# Reading a Tyrosine-Rich Surface: Mutations on a Helical Minibinder

The target is low molecular weight phosphotyrosine protein phosphatase, an enzyme that removes phosphate from tyrosines in other proteins. The binder is a 94-residue helical minibinder.

Target sequence: MAEVGSKSVLFVCLGNICRSPIAEAVFRKLVTDENVSDNWRIDSAATSTYEVGNPPDYRGQNCMKKHGIHMQHIARQITREDFATFDYILCMDESNLRDLNRKSNQVKNCKAKIELLGSYDPQKQLIIEDPYYGNDSDFEVVYQQCLRCCKAFLEKTH

Starting binder sequence: SRLERSQRRGKRLLERILRRIRRYQRRNRLSRRDQRALDRAIEKLRKGYRKRAGEQTLEGMVRLALHSIAEFIDSVSPRTRRFLEELADFARRQ

A model of the two together, with the target as the first chain:
Amino acid sequence: MAEVGSKSVLFVCLGNICRSPIAEAVFRKLVTDENVSDNWRIDSAATSTYEVGNPPDYRGQNCMKKHGIHMQHIARQITREDFATFDYILCMDESNLRDLNRKSNQVKNCKAKIELLGSYDPQKQLIIEDPYYGNDSDFEVVYQQCLRCCKAFLEKTH
Amino acid sequence: SRLERSQRRGKRLLERILRRIRRYQRRNRLSRRDQRALDRAIEKLRKGYRKRAGEQTLEGMVRLALHSIAEFIDSVSPRTRRFLEELADFARRQ
């Protein structure tokens, strides 16, 4: 439950093992470094069920270790309650967005603003591509996109 | 070796999945959207396998298949969704 002056954000991708855990970890570090972590409820989730119960992809874990960022998460699917309790739901690509919009139409009291995380990118790289089919360099691209977008998002909403 | 055997099983699973998708495409009149989605699924399955060819196990191929199916299952017609669900069940039983 958000407290007075508190905000909340849920990062979402297909499986909650590659992209959204990175975005979550990056944003959590940013708010911690700025001493505003108490003002934020931060989580991540999947649109699908196929990875539920799994930790983040090892390649993403290695990427986060390389950048000195703590990442701890267990994949879960987005719930009806998430739409009612988060201020922002930020997803990675158009497929995520279509699925989220479909799911949100089934919830009477959708509180959340559902947006592409990439819409905050100062470099205008709107889509954060799924690195699952790629290699370590694809995960580095995701990290850099998440860093830029999360910084801009925090600045705009803090 | 056990690893080599698992890798051969993984490759065979990929071939079986691709064959099932192509058969479905041949036997059904699909919308442009559904045809495009299945073509992209094939492309991503092949890319994922190529990226890990020397290390891909049966378990790894099952996960790859389920990930690719999950990407498209909510953006296709109900009939193609049913096909993808059956394909996912097939992959899980391996």

The site poses a mixed chemical problem. Three target tyrosines, Y50, Y132 and Y133, offer broad aromatic surfaces that also carry polar hydroxyls. Around them lie acids (E51, D99, D130) and arginines (R59, R102). A binder has to cover the rings while placing its own charges sensibly among the target's.

Nothing here has been tested at the bench: the structures are computed, and a model's rating of each predicted interface decides whether a mutation helps. Each design below starts from the current lead, the best binder at that point.

## 1. K51N/D74N

Given K51N/D74N, the model would expect binding that is greatly improved. This design becomes the current lead.

In the starting binder, K51 on helix 2 only grazes target residues Y133, G134 and N135. N51 instead hydrogen-bonds through its side chain to the backbone of Y133 and rests against G134. In a loop, D74 sits close to the target's D99, acid beside acid; N74 touches D99 and R102 only lightly. Removing that negative charge probably eases repulsion, but the two mutations arrive together, so their shares are unknown.

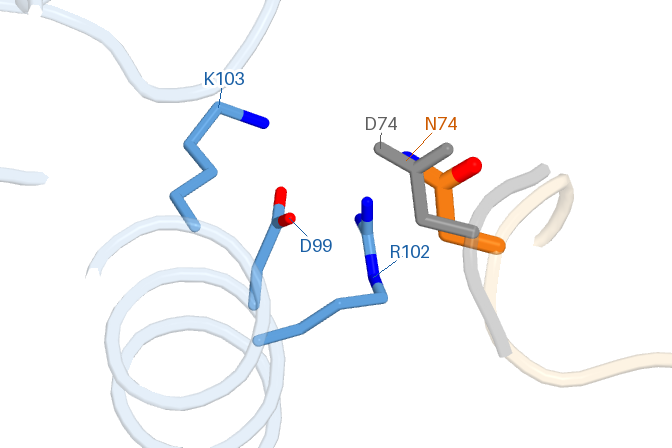
Close-up of D74N, with the old side chain in gray, the new one in orange, and target residues D99, R102 and K103 in blue. Here and below, any dashes link polar atoms that lie close in one sampled model; the description keeps to bonds found in a majority of the models.

## 2. K47F/R63M

With K47F/R63M in place, the binder is predicted to underperform the current lead by a wide margin. The lead stays.

Before the change, K47 on helix 2 lies against the target's Y133, and R63 on helix 3 forms a salt bridge with the target's E51. Afterwards the model cannot settle on a placement for the binder, so there are no new contacts to compare. One likely factor is that methionine has no charge with which to answer E51.

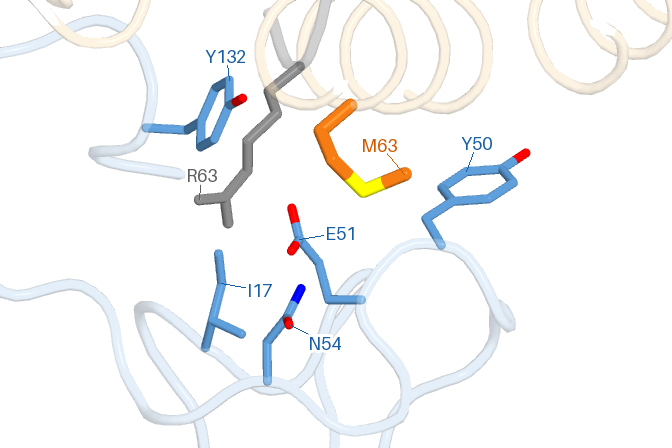
Close-up of R63M, with target residues I17, Y50, E51, N54 and Y132.

## 3. K44R/N74Y

Owing to K44R/N74Y, the complex is predicted to stay about as strong as before. The current lead is kept.

On helix 2, R44 covers the target's Y133 much as K44 does, and both residues are positively charged. In the loop, N74 makes only light contact with D99 and R102, while Y74 lies more fully against both. That added contact brings no predicted gain, and the contacts do not show why.

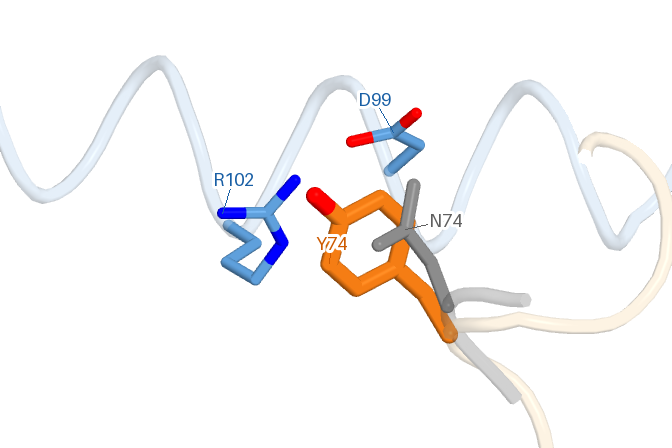
Close-up of N74Y, with target residues D99 and R102.

## 4. R63M/L64F

Next, look at R63M/L64F. Predicted call: it sharply reduces binding. The lead is unchanged.

These neighbors sit on helix 3. In the current lead, R63 pairs with the target's E51, and L64 nestles against Y132 and Y133. With both replaced, the predicted pose is again too uncertain to read. Losing the charge at 63 may contribute, as may the larger ring at 64; this design cannot separate them.

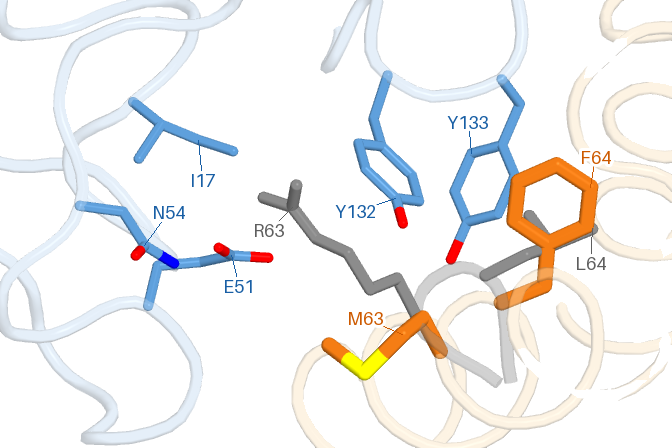
Close-up of R63M and L64F, with target residues I17, E51, N54, Y132 and Y133.

## 5. K44G/R63K

Given K44G/R63K, the model would expect binding that is diminished. The current lead carries on.

G44 has no side chain to lay over the target's Y133, and its contact there fades to a light touch. K63 keeps the positive charge of R63 but only skims Y50, E51, N54 and Y132, without the salt bridge to E51. Charge alone therefore seems insufficient at 63, although the loss at 44 may account for part of the drop.

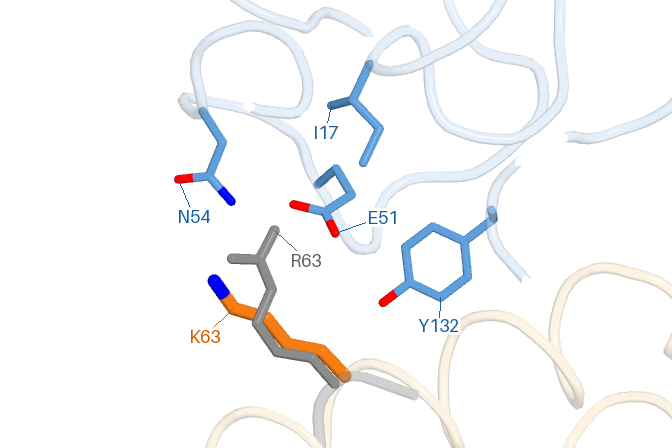
Close-up of R63K, with target residues I17, E51, N54 and Y132.

## 6. R63W/L66V

With R63W/L66V in place, the binder is predicted to fall far behind the running best. The lead remains as it was.

Both positions are on helix 3. R63 holds its salt bridge with the target's E51, while L66 makes only slight contact with Y50. The mutated binder has no reliable predicted placement, so its contacts cannot be described. Tryptophan is large and uncharged, and so cannot replace the arginine's ionic partnership.

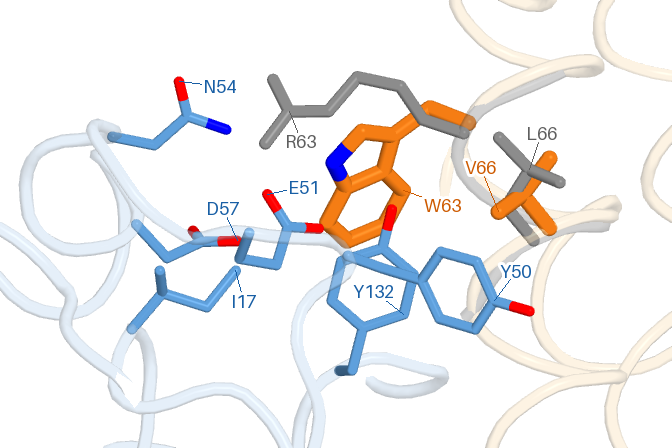
Close-up of R63W and L66V, laid onto the earlier design's pose, with target residues I17, Y50, E51, N54, D57 and Y132.

## 7. I17V/S68A

Owing to I17V/S68A, the complex is predicted to strengthen. Both mutations are carried into the new current lead.

The binder's residue 17, on helix 1, has no steady target contact before or after. On helix 3, S68 and A68 both rest against the target's Y133. Alanine drops a polar hydroxyl, which may suit packing beside an aromatic ring. Elsewhere, the binder's R52 loses a hydrogen bond to Y132 in this model, yet the overall prediction still improves.

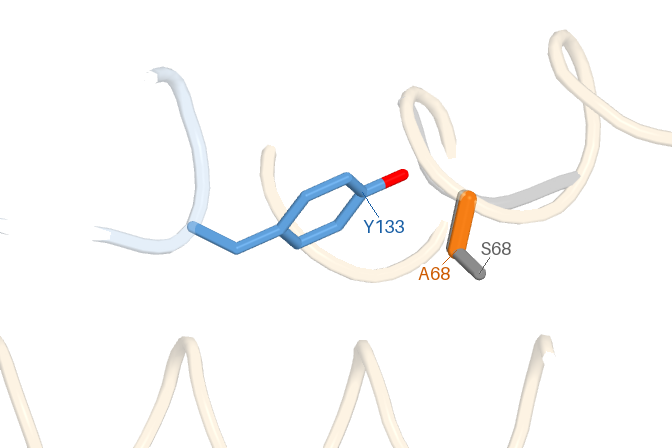
Close-up of S68A, with target residue Y133.

## 8. K47R/L64F

Now consider K47R/L64F. Predicted call: it greatly reduces binding. The lead does not change.

R47 leaves the target's Y133 and forms a salt bridge with D138. F64 keeps contact with Y132 but loses Y133. Nearby, the binder's R52 gains a salt bridge with D57, while H67 loses its contact and hydrogen bond with Y50, and E71 loses its hydrogen bond to Y133. New ionic contacts apparently do not repay the disturbed tyrosine contacts.

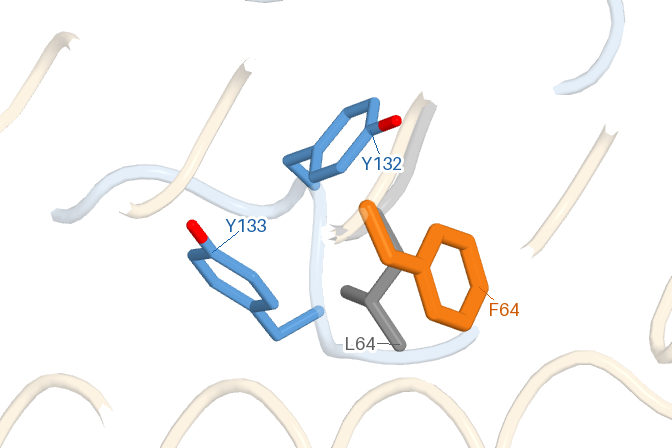
Close-up of L64F, with target residues Y132 and Y133.

## 9. L64F/N74Y

Given L64F/N74Y, the model would expect much weaker binding. The current lead holds.

F64 again covers the target's Y132 but not Y133, though its backbone hydrogen-bonds to Y133. Y74 rests on R102. The binder's A68 gives up its side-chain packing on Y133, and E71 its hydrogen bond there. N74Y was roughly neutral beside K44R in an earlier lead, so suspicion leans toward the bulkier F64, without proving it.

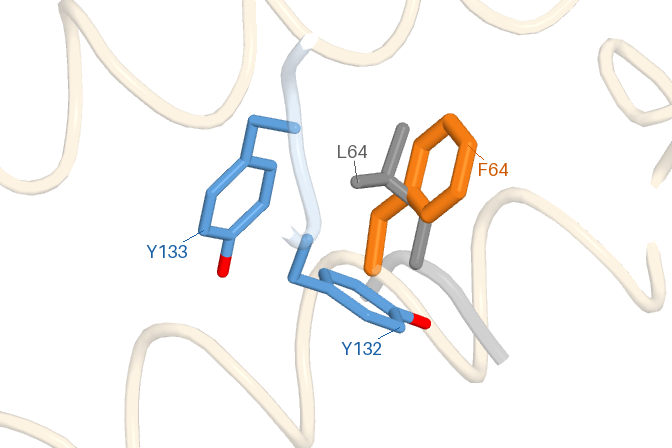
Close-up of L64F, with target residues Y132 and Y133.

## 10. L64K/A70V

With L64K/A70V in place, the binder is predicted to trail the running best badly. The lead is retained.

K64 still lies on the target's Y133 and gains a backbone hydrogen bond to it, but loses Y132. V70 keeps A70's contacts with L14 and Y50 and adds S48. Meanwhile N51 loses G134, and A68 and E71 lose their earlier contacts with Y133. A charged lysine is probably a poor substitute for greasy leucine between two rings, but A70V may also matter.

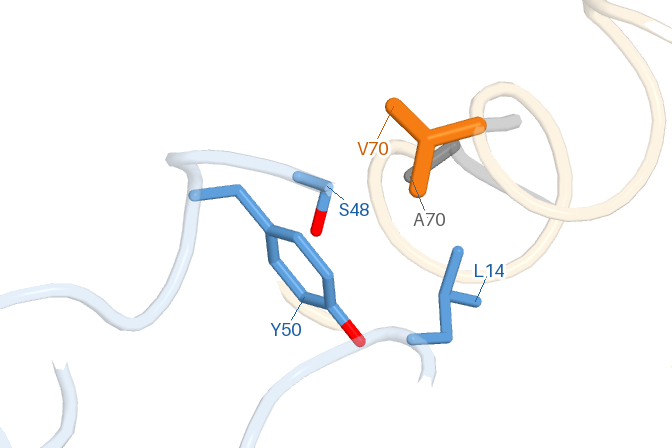
Close-up of A70V, with target residues L14, S48 and Y50.

## 11. K44E/R63P

Owing to K44E/R63P, the complex is predicted to weaken severely. The current lead stands.

E44 still touches the target's Y133, despite reversing the charge. P63 loses the salt bridge with E51 and hydrogen-bonds through its backbone to Y132 instead. Proline cannot supply a positive charge, a plausible part of the loss; how much comes from E44 is unclear.

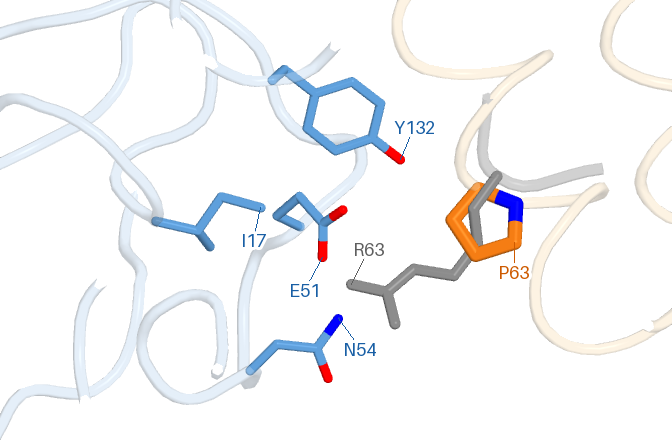
Close-up of R63P, with target residues I17, E51, N54 and Y132.

## 12. Y49F/G60N

Here the pair is Y49F/G60N. Predicted call: it enhances binding. Both mutations join the current lead.

Residue 49 is on helix 2 and residue 60 on helix 3. Neither makes steady contact with the target before or after the change. Any benefit must be indirect, and the contacts do not explain it.

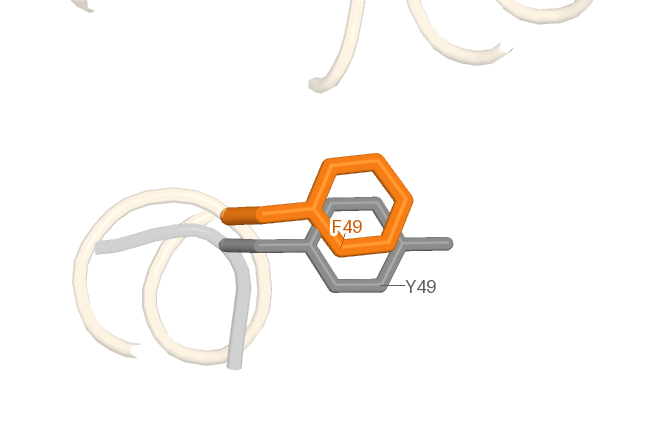
Close-up of Y49F, where no target residue is close enough to be drawn.

## 13. Q7E/N28H

Given Q7E/N28H, the model would expect binding that is essentially unaltered. The lead stays in place.

Position 7 is on helix 1 and position 28 in a loop. Neither has a steady target contact in either version, which fits the lack of effect. Distance from the target is no guarantee of neutrality, though, as the previous design shows.

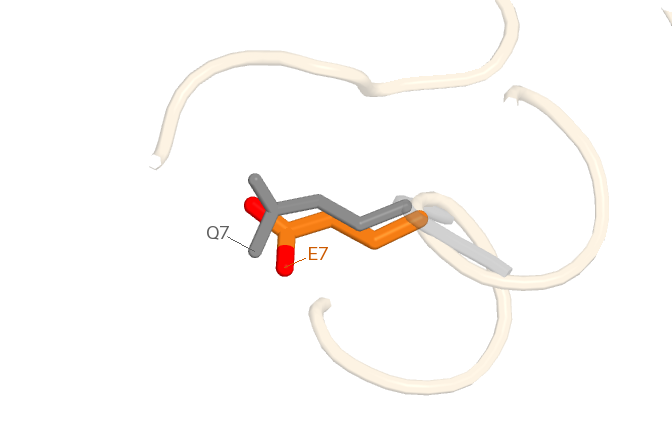
Close-up of Q7E, where no target residue is close enough to be drawn.

## 14. L18I/A68V

With L18I/A68V in place, the binder is predicted to underperform the running best. The mutations are not kept.

The binder's residue 18, on helix 1, makes no steady target contact either way. V68 still rests on the target's Y133, as A68 does. Valine's extra bulk may fit less comfortably there, but the contact list does not settle the matter.

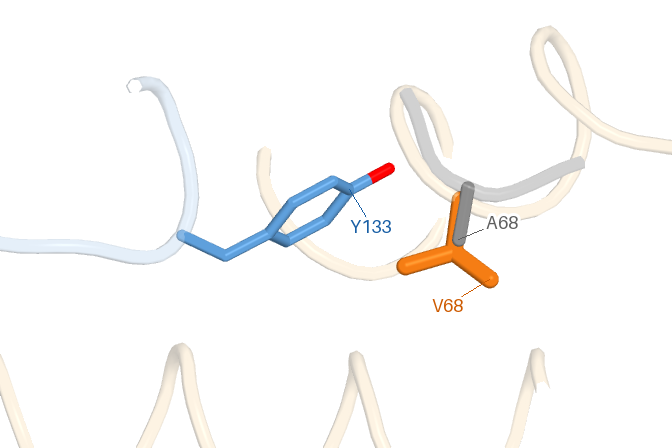
Close-up of A68V, with target residue Y133.

## 15. R52K/L64K

Owing to R52K/L64K, the complex is predicted to weaken greatly. The current lead is unchanged.

R52, on helix 2, sits near the target's like-charged R59 but also hydrogen-bonds to the backbone of Y132. K52 has no steady contact. K64 keeps Y132 and gains a backbone hydrogen bond to Y133, but loses its packing there. N51, A68 and E71 also lose contacts. Charge in place of leucine's nonpolar surface is again a likely problem, alongside the lost R52 contact.

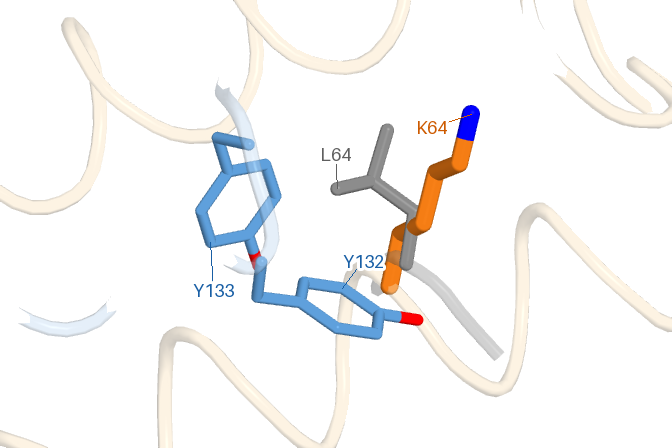
Close-up of L64K, with target residues Y132 and Y133.

## 16. L64M/H67I

Now take L64M/H67I. Predicted call: it strongly reduces binding. The lead remains.

M64 still covers both Y132 and Y133. The bigger visible change is at 67: H67 touches L14, Y50, Y132 and Y133 and hydrogen-bonds to Y50 and D130, whereas I67 keeps only Y132. Isoleucine's side chain cannot hydrogen-bond, which probably contributes to the loss. The binder's E71 also shifts, giving up its hydrogen bond to Y133 and approaching acidic D93.

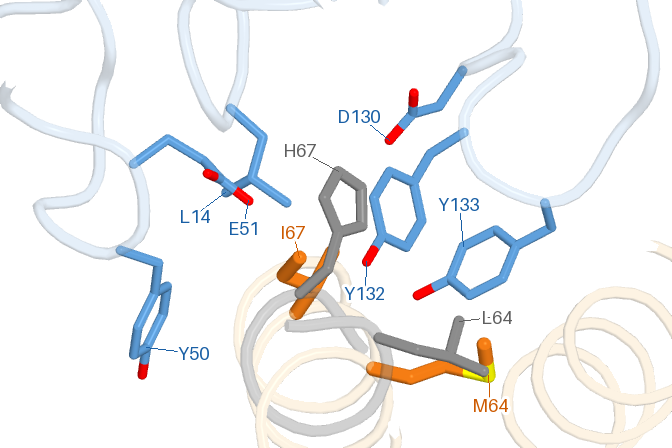
Close-up of H67I and L64M, with target residues L14, Y50, E51, D130, Y132 and Y133.

## 17. K47I/R63I

Given K47I/R63I, the model would expect binding that is far poorer. The current lead is not replaced.

I47 still lies against the target's Y133. I63, however, only brushes Y50, E51 and Y132, and the salt bridge with E51 is gone. An uncharged side chain cannot restore it, a likely reason for the drop, though K47I may add to it.

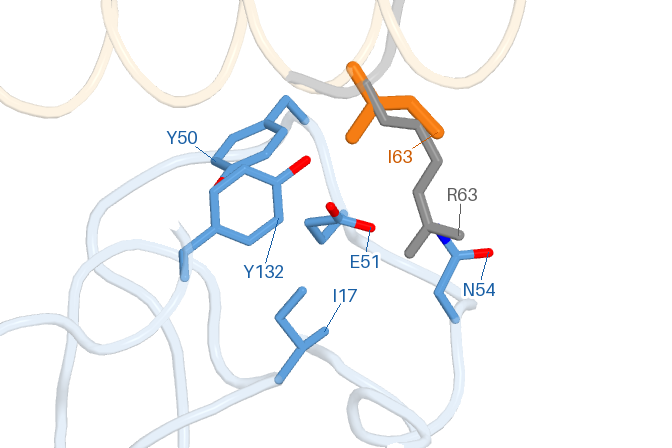
Close-up of R63I, with target residues I17, Y50, E51, N54 and Y132.

## The best design

The best design overall is the lead from design 12, carrying I17V, Y49F, K51N, G60N, S68A and D74N. It is predicted to bind far better than the starting binder.

Final binder sequence: SRLERSQRRGKRLLERVLRRIRRYQRRNRLSRRDQRALDRAIEKLRKGFRNRAGEQTLENMVRLALHAIAEFINSVSPRTRRFLEELADFARRQ

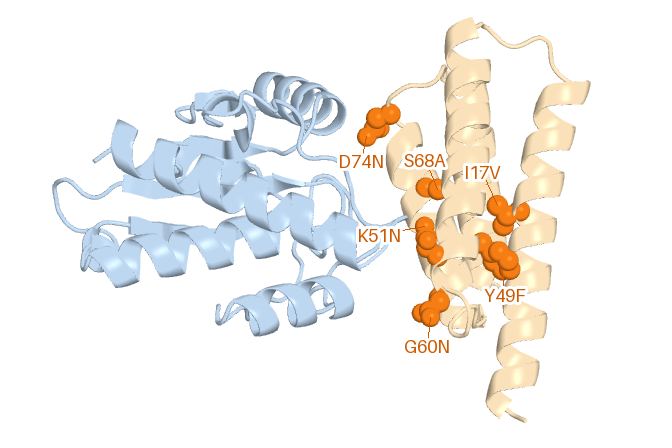
The whole final complex, with the target in pale blue, the binder in pale orange, and the side chains that differ from the start as orange spheres.

## What this target wants from a binder

The predictions favor a binder built around the target's tyrosines, with helix 3 at its center. At 63 they favor arginine, paired with E51: methionine, lysine, tryptophan, proline and isoleucine all appear in weaker designs, though always beside a second mutation. At 64 they favor leucine against Y132 and Y133; designs with phenylalanine, lysine or methionine all fare much worse, again never alone. H67 appears valuable for combining ring contact with hydrogen bonds, and a small alanine looks best at 68.

On helix 2, N51 offers a side-chain hydrogen bond to the backbone of Y133. A long, positively charged residue seems suitable at 44, and lysine remains the favored choice at 47. R52 is worth keeping for its link to Y132. In the loop, position 74 seems better without a negative charge near D99, while tyrosine there adds contact but no clear benefit.

What to avoid, then, is giving up the E51 salt bridge, putting bulk or charge in leucine's place at 64, or trading tyrosine contacts for new charge pairs elsewhere. Because mutations were paired throughout, these are leanings of the model, best tested one change at a time.